# Antibody Fv replacements against a Simiduia sulfur carrier protein

Target, the sulfur carrier protein from Simiduia: MLSLQINNQPVQAPAQSPLAEVLAQWPALPSQYAVAVNGQFVPRHQYSNFHLHDGDQIDVVVPVSGG

Starting Fv, with heavy chain (HC) and light chain (LC) each numbered sequentially: VH: QVQLPESGPRLVKPSETLSLTCSVSGESISSLSAEWTWIRQHPGKGLEWIGNIIGFGLTAYSPSLKTRLTISIDTSKNQFYLRLNSATAADTAVYYCARDSYYDSGGRVTYLGMDVWGQGTTVTVSS VL: DIVMTQSPLSLPVTPGEPASISCRSSQSLLNSDGDTYLDWYLQKPGQSPQLLIYLASNRASGVPDRFSGSGSGTYFTLKISRVEAEDVGVYYCMQTLYFPYTFGQGTKVEIK

In silico complex, binder last:
Amino acid sequence: MLSLQINNQPVQAPAQSPLAEVLAQWPALPSQYAVAVNGQFVPRHQYSNFHLHDGDQIDVVVPVSGG
Amino acid sequence: QVQLPESGPRLVKPSETLSLTCSVSGESISSLSAEWTWIRQHPGKGLEWIGNIIGFGLTAYSPSLKTRLTISIDTSKNQFYLRLNSATAADTAVYYCARDSYYDSGGRVTYLGMDVWGQGTTVTVSS
Amino acid sequence: DIVMTQSPLSLPVTPGEPASISCRSSQSLLNSDGDTYLDWYLQKPGQSPQLLIYLASNRASGVPDRFSGSGSGTYFTLKISRVEAEDVGVYYCMQTLYFPYTFGQGTKVEIK
Repeated sequence: MLSLQINNQPVQAPAQSPLAEVLAQWPALPSQYAVAVNGQFVPRHQYSNFHLHDGDQIDVVVPVSGG
Repeated sequence: QVQLPESGPRLVKPSETLSLTCSVSGESISSLSAEWTWIRQHPGKGLEWIGNIIGFGLTAYSPSLKTRLTISIDTSKNQFYLRLNSATAADTAVYYCARDSYYDSGGRVTYLGMDVWGQGTTVTVSS
Repeated sequence: DIVMTQSPLSLPVTPGEPASISCRSSQSLLNSDGDTYLDWYLQKPGQSPQLLIYLASNRASGVPDRFSGSGSGTYFTLKISRVEAEDVGVYYCMQTLYFPYTFGQGTKVEIK
């Protein structure tokens, strides 16, 4: 099991989990977003093959909407 | 037609900061269908990826340059920038900006490659 | 870092003849989405690089059909079915599956 954080919230995932699987299970995921892992941008095509490590910090970033 | 001219000083002294601007025309730099990329080519050598930035301001950097490197974006000017601190002669190169493109069809994203490049600008780091 | 190795590094050609360039990656470039993240670029003398092939086998817009790419996993080939004088320059493969993105060393194609 990996101990991860998404937007500073703790999450556990199976070992060898790719970023795509962790994001697919995140309940607050908006329709448009970008992702950084440990402060580095991860392009969308890399999500399926981006292998997470124990302690990784995932930031889901969304555009600011006006109202 | 999308164009990406690079600009900045051609001569940089050792220990100073190398600073370049890529001006984007024909497309909004805030588009999430593109990663705005810096590439360099040392004299007589091949291509080296430096890093990129997206419209949200997220960056990825080459590990070999990360400690000296800043890539930034100004969406109001439709420009993105390269800053490389503590320049040495090893930073002498032609610097290119490029658009690394994606096609988004109903939430499905297809990678298309770096389909637009600037003309390149030569930067010499020399006393 | 994924190491990209091209062969040959220098390729003298005669116009009208076929040419082939290989590229090998130190890791598989096949992604879980089924695509292979290997691109080919041509840098003609005095010019910026230009995209030829993306995702191993797709020709970029405006690229003549004499150029073709193939391969999967760790071994890739760019073929030119009938070389023309305008095809001279340095050809680079590039992987975009993992950061840092990396290029092969280049293959210089020139007329004999």

All structures and binding outcomes here were computed, and none was measured in an assay.

## HC L58D

The predicted affinity of the HC L58D mutant came out far behind that of the starting design, which remained the running best. In CDR-H2, the leucine had rested against target strand residues A34, V35, A36 and V61 and the ring of F41. With aspartate, the complex could not be modelled reliably, so its contacts were unknown. Placing a charge against such a nonpolar patch would probably cost hydration with nothing in return.

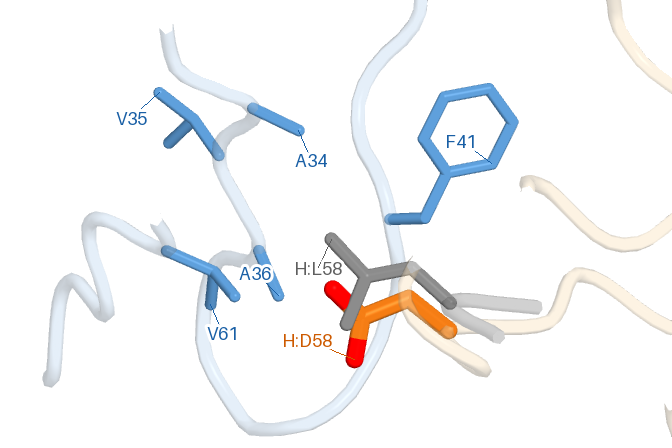
HC L58D beside target A34, V35, A36, F41 and V61, with the old side chain gray, the new one orange and target residues blue. Dashes in these pictures mark polar contacts in a single prediction; the text goes by what most predictions agree on, which may be fewer bonds.

## HC E35D

With HC E35D, the binder was predicted to hold the target less tightly than the running best did. The CDR-H1 glutamate had touched target F41 and P43, whereas aspartate reached only F41. Since the charge was preserved, the likely cause was the shorter reach.

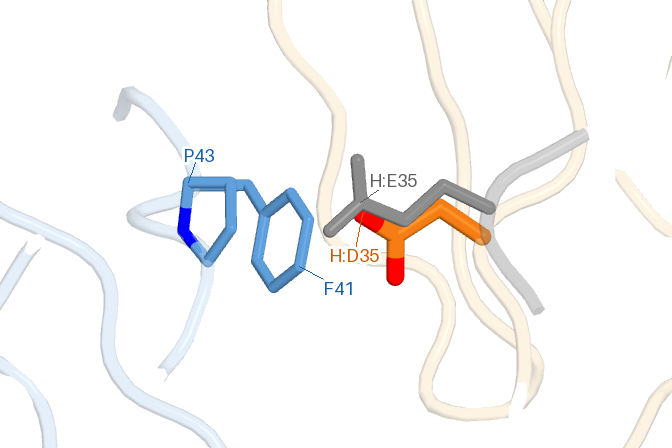
HC E35D with target F41 and P43.

## HC A60R

After HC A60R, the binder was expected to bind much more loosely than the running best. The CDR-H2 alanine had sat against target Q40. Arginine instead lay along target F41 and P43 and hydrogen-bonded to Q46, while LC F99 lost its contact with P43. The long side chain seemed to intrude on space the light chain already used, at a cost the new bond did not repay.

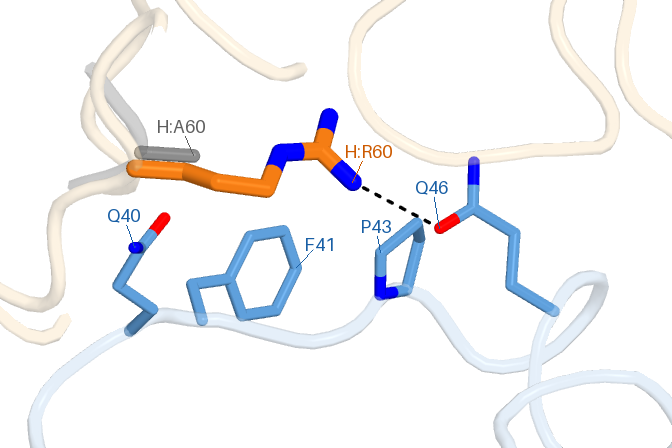
HC A60R among target Q40, F41, P43 and Q46.

## LC T96I

Relative to the running best, LC T96I was predicted to bind about the same, and it was not kept. This CDR-L3 residue hydrogen-bonded to target H45 through its backbone, which isoleucine did as well as threonine. That probably explained the tolerance. LC N31 also gained a hydrogen bond to target N49, without evident benefit.

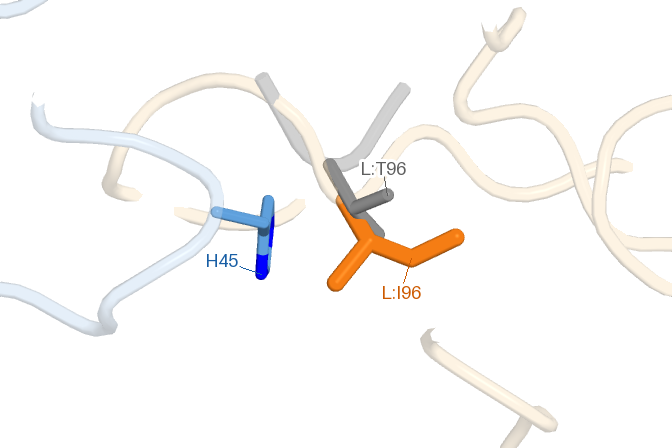
LC T96I next to target H45.

## HC V109E

Modelled engagement of the target by the HC V109E mutant stayed about level with the running best, so valine remained. In CDR-H3, its contact with R44 on the target helix gave way to a salt bridge from glutamate. The attraction between the charges may only have offset the cost of taking them partly out of water.

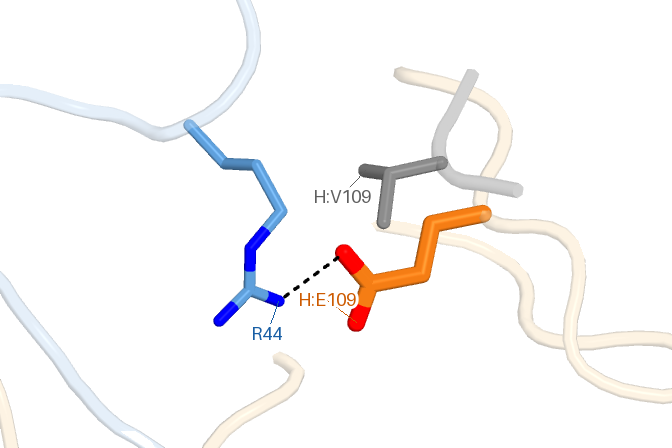
HC V109E facing target R44.

## HC A60T

The computed affinity of the HC A60T mutant fell behind the running best. Threonine preserved alanine's contact with target Q40 and added a hydrogen bond to the backbone of target F41. As with arginine, an extra bond did not make a larger residue worthwhile. The milder loss with the smaller replacement suggested that room was limited here.

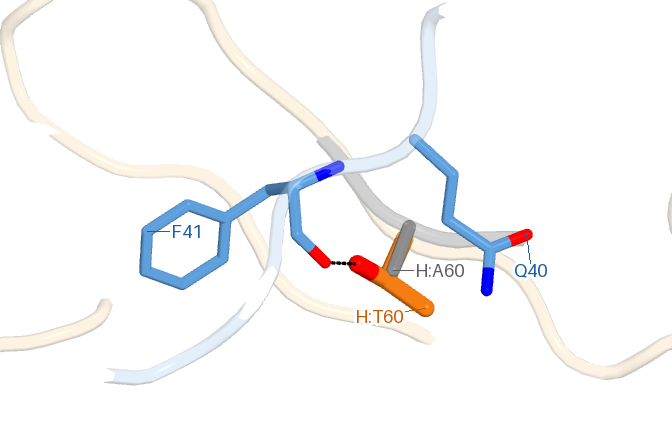
HC A60T with target Q40 and F41.

## HC I54L

With HC I54L, predicted binding was far weaker than in the running best. Both isomers touched target F41 from CDR-H2. Elsewhere, LC Y101 lost its hydrogen bond to target Q46, while the LC L97 backbone gained one to Q46 and LC N31 gained one to target N49. These contacts did not readily explain so large a loss. Isoleucine's branch near the backbone may have shaped the loop or its fit against F41 in a way leucine could not.

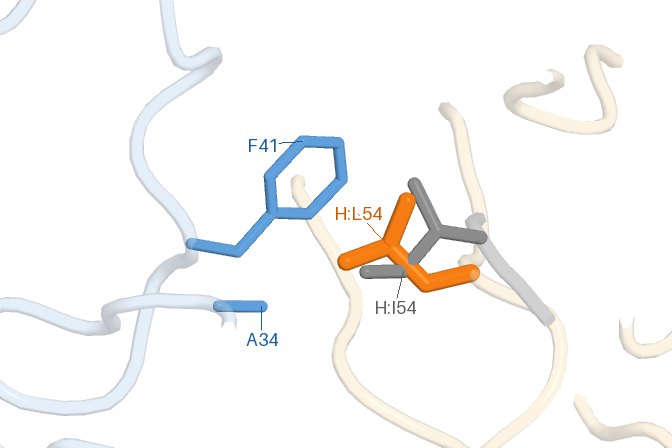
HC I54L near target A34 and F41.

## LC F99E

After LC F99E, the binder was predicted to bind more loosely than the running best. The CDR-L3 phenylalanine had lain against target F41 and P43, and glutamate traded those contacts for a hydrogen bond to target Q40. Further bonds appeared from the HC Y61 backbone to target Q40, LC N31 to target N49, and the LC T96 backbone to target Q46. Apparently these could not make up for an aromatic ring nestled against phenylalanine and proline.

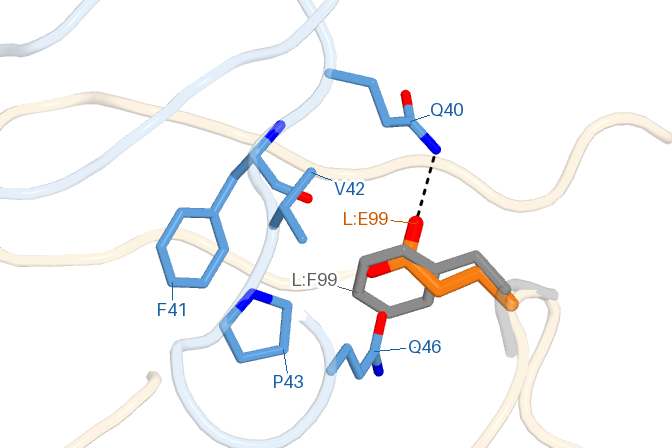
LC F99E with target Q40, F41, V42, P43 and Q46.

## HC L58A

Relative to the running best, HC L58A was expected to bind far worse. Alanine still touched target F41 but no longer reached A34, V35, A36 or V61. Other contacts shifted too: HC A60 left target Q40, HC Y102 no longer lay against target H45, and HC L32 met target Y33. Because alanine is uncharged, the two replacements at this position together suggested that the patch needed nonpolar bulk to cover it.

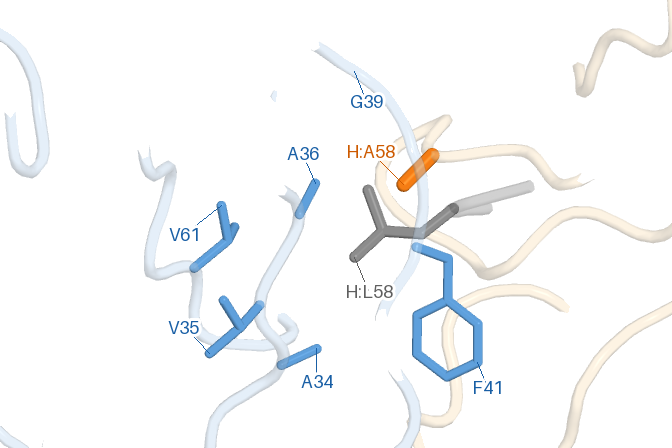
HC L58A opposite target A34, V35, A36, G39, F41 and V61.

## LC Y101H

Predicted engagement of the target by the LC Y101H mutant was essentially unchanged from the running best, and tyrosine stayed. Histidine preserved this CDR-L3 position's hydrogen bond to target Q46, so either polar ring seemed adequate. Nearby, LC F99 exchanged its contact with target P43 for one with Q40, and the LC T96 backbone bonded to Q46.

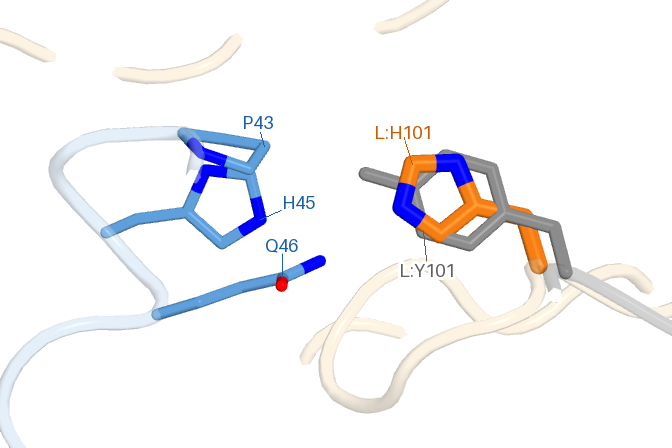
LC Y101H beside target P43, H45 and Q46.

## HC T59R

The modelled affinity of the HC T59R mutant came out about even with the running best, and the replacement was set aside. Before and after, this CDR-H2 residue made a backbone-to-backbone hydrogen bond with target F41. The side chain took no part in that bond, which likely explained why arginine was tolerated between two sensitive positions.

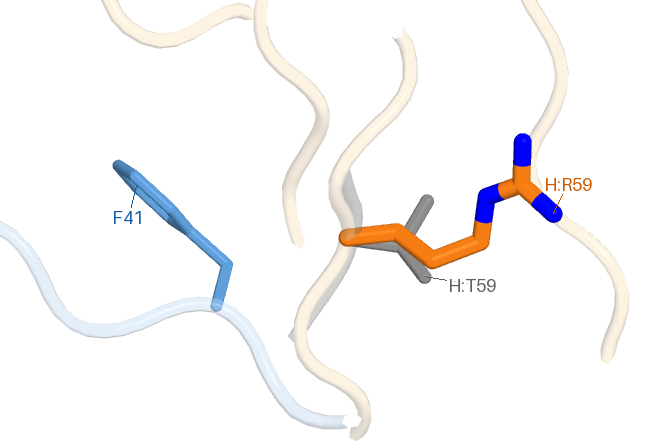
HC T59R alongside target F41.

## LC L97D

With LC L97D, the binder was predicted to bind about as tightly as the running best, and leucine was retained. In CDR-L3, leucine had only grazed target H45, Q46 and N49, and aspartate was similarly marginal near Q46 and N49. The LC T96 backbone gained a bond to target Q46. This polar fringe seemed to accept a charge without rewarding it.

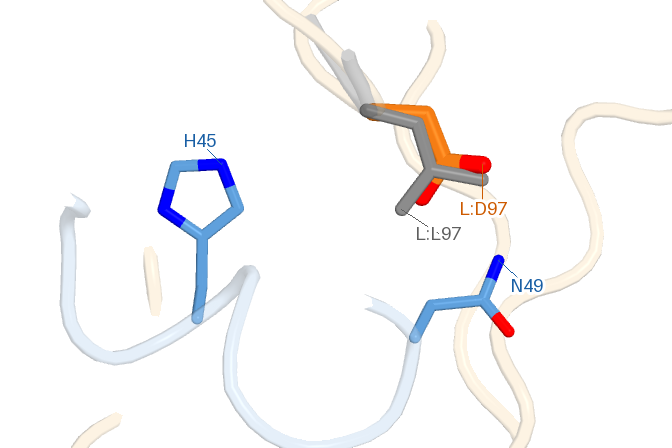
LC L97D near target H45 and N49.

## LC F99L

After LC F99L, the binder was expected to hold the target more loosely than the running best. Leucine merely brushed target F41, P43 and Q46, where phenylalanine had fitted closely against F41 and P43. The LC T96 backbone again gained a bond to Q46. With both glutamate and leucine falling short, the position appeared to need the ring's broad, flat surface, beyond simple hydrophobicity.

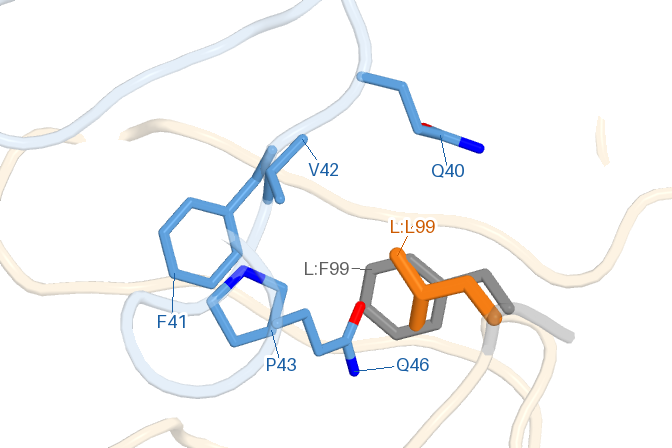
LC F99L with target Q40, F41, V42, P43 and Q46.

## HC N52V

Relative to the running best, HC N52V was predicted to bind better, and it was carried forward as the new running best. Asparagine and valine alike made only glancing contact with target F41 from CDR-H2. LC N31 gained a hydrogen bond to target N49, but that bond had also appeared in neutral and weaker mutants, so the contacts did not explain the gain. Valine may have suited the nonpolar surroundings of F41 better than an amide, or steadied CDR-H2.

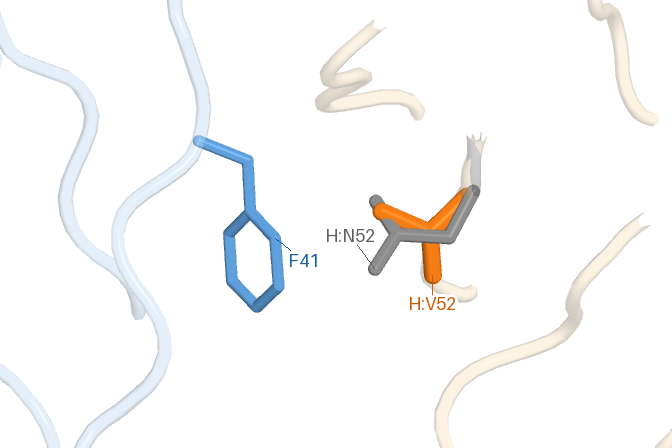
HC N52V near target F41.

## LC F99E on the HC N52V background

Computed engagement of the target by the LC F99E mutant waned against the running best, which now carried HC V52. This time glutamate made no hydrogen bond to target Q40 and only skimmed F41, P43 and Q46. Losing phenylalanine's close fit to F41 and P43 was common to both backgrounds, which strengthened the inference that the ring mattered.

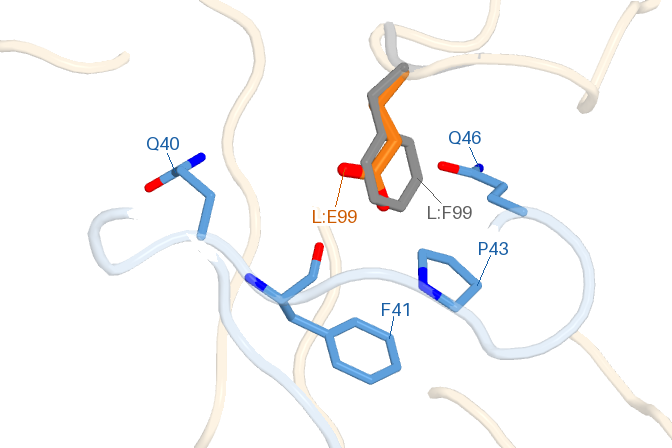
LC F99E among target Q40, F41, P43 and Q46.

## LC Y37F

The predicted affinity of the LC Y37F mutant came out ahead of the running best, and the replacement was kept alongside HC N52V. The CDR-L1 ring lay against target H45 with or without its hydroxyl. Around it, LC D33 gained a hydrogen bond to target S48 and LC L97 settled against target N49, while LC N31 lost its bonds to N49 and the H45 backbone. The hydroxyl had made no bond to the target, so removing it may have spared a desolvation cost or let the loop sit more favorably.

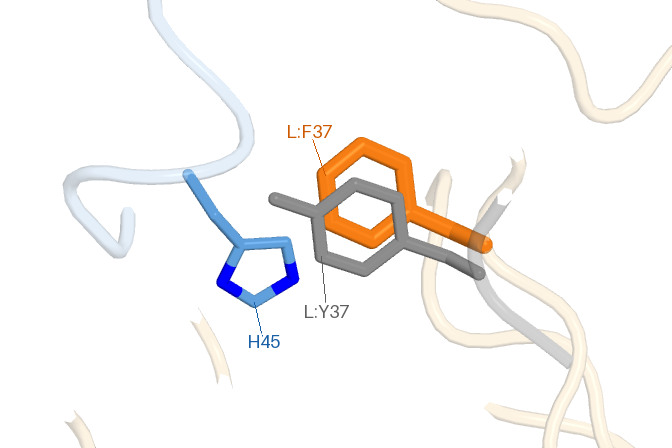
LC Y37F against target H45.

## HC A60I

With HC A60I, the binder was predicted to bind far less tightly than the running best, so alanine stayed. Like arginine, isoleucine left target Q40 for F41 and P43. HC F56 lost contact with target Y33, and HC L58 with target A34 and V61, although the LC L97 backbone and LC F99 gained contacts with target Q46. The added bulk probably levered CDR-H2 away from the nonpolar patch. Charged, polar and nonpolar replacements had all fared worse than alanine, pointing to size as the constraint.

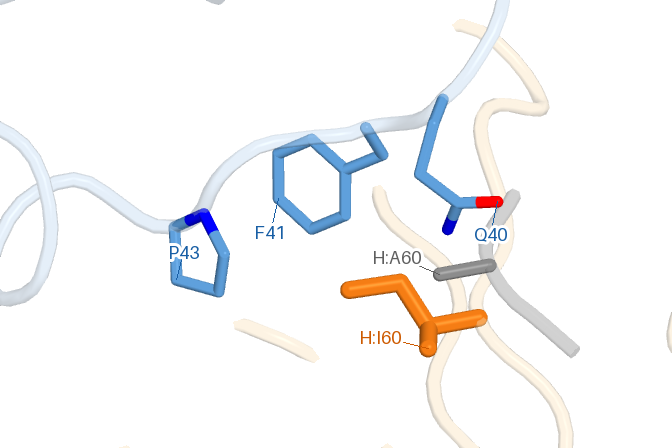
HC A60I with target Q40, F41 and P43.

## The final design

The best design overall combined HC N52V and LC Y37F. It was predicted to bind better than the starting Fv, and its interface was modelled with confidence.

Final sequences: VH: QVQLPESGPRLVKPSETLSLTCSVSGESISSLSAEWTWIRQHPGKGLEWIGVIIGFGLTAYSPSLKTRLTISIDTSKNQFYLRLNSATAADTAVYYCARDSYYDSGGRVTYLGMDVWGQGTTVTVSS VL: DIVMTQSPLSLPVTPGEPASISCRSSQSLLNSDGDTFLDWYLQKPGQSPQLLIYLASNRASGVPDRFSGSGSGTYFTLKISRVEAEDVGVYYCMQTLYFPYTFGQGTKVEIK

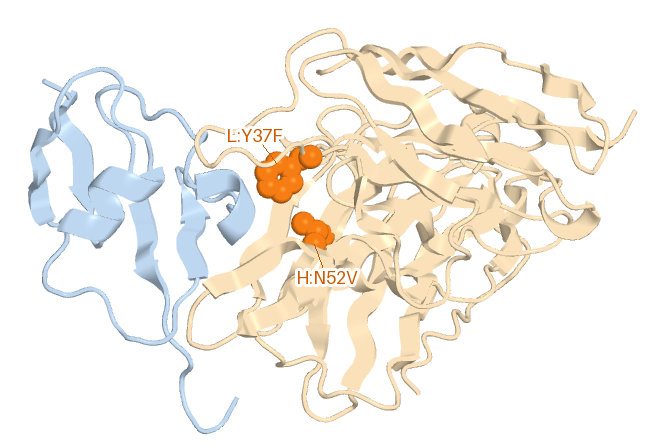
The whole final complex, with the target pale blue, the binder pale orange and the side chains that differ from the start as orange spheres.

## What this target wanted from a binder

The predictions favored close nonpolar coverage of target F41 and the neighboring strands. That meant a large hydrophobic residue at HC 58, where leucine spanned target A34, V35, A36, F41 and V61, along with isoleucine at HC 54 and an aromatic ring at LC 99 against target F41 and P43. They also favored small alanine at HC 60, glutamate over aspartate at HC 35, and valine over asparagine at HC 52. HC F56 covered target Y33, A34 and V61 through P63, but was never varied.

Around target H45, the predictions preferred phenylalanine to tyrosine at LC 37 and accepted tyrosine or histidine at LC 101 as a partner for target Q46. In the final model, HC Y102 and Y111 also met H45, while LC N31, S32, D33 and Y98 supplied hydrogen bonds to target S48 and N49, though none of these was tested by replacement. The backbone contacts at HC 59 and LC 96 tolerated the side chains tried, as did LC 97 and HC 109, where added charge brought no gain.

The changes to avoid, by these predictions, were shrinking or charging HC 58, enlarging HC 60, altering the branching at HC 54, shortening HC 35 and removing the ring at LC 99. New hydrogen bonds did not compensate for a poorer fit around target F41.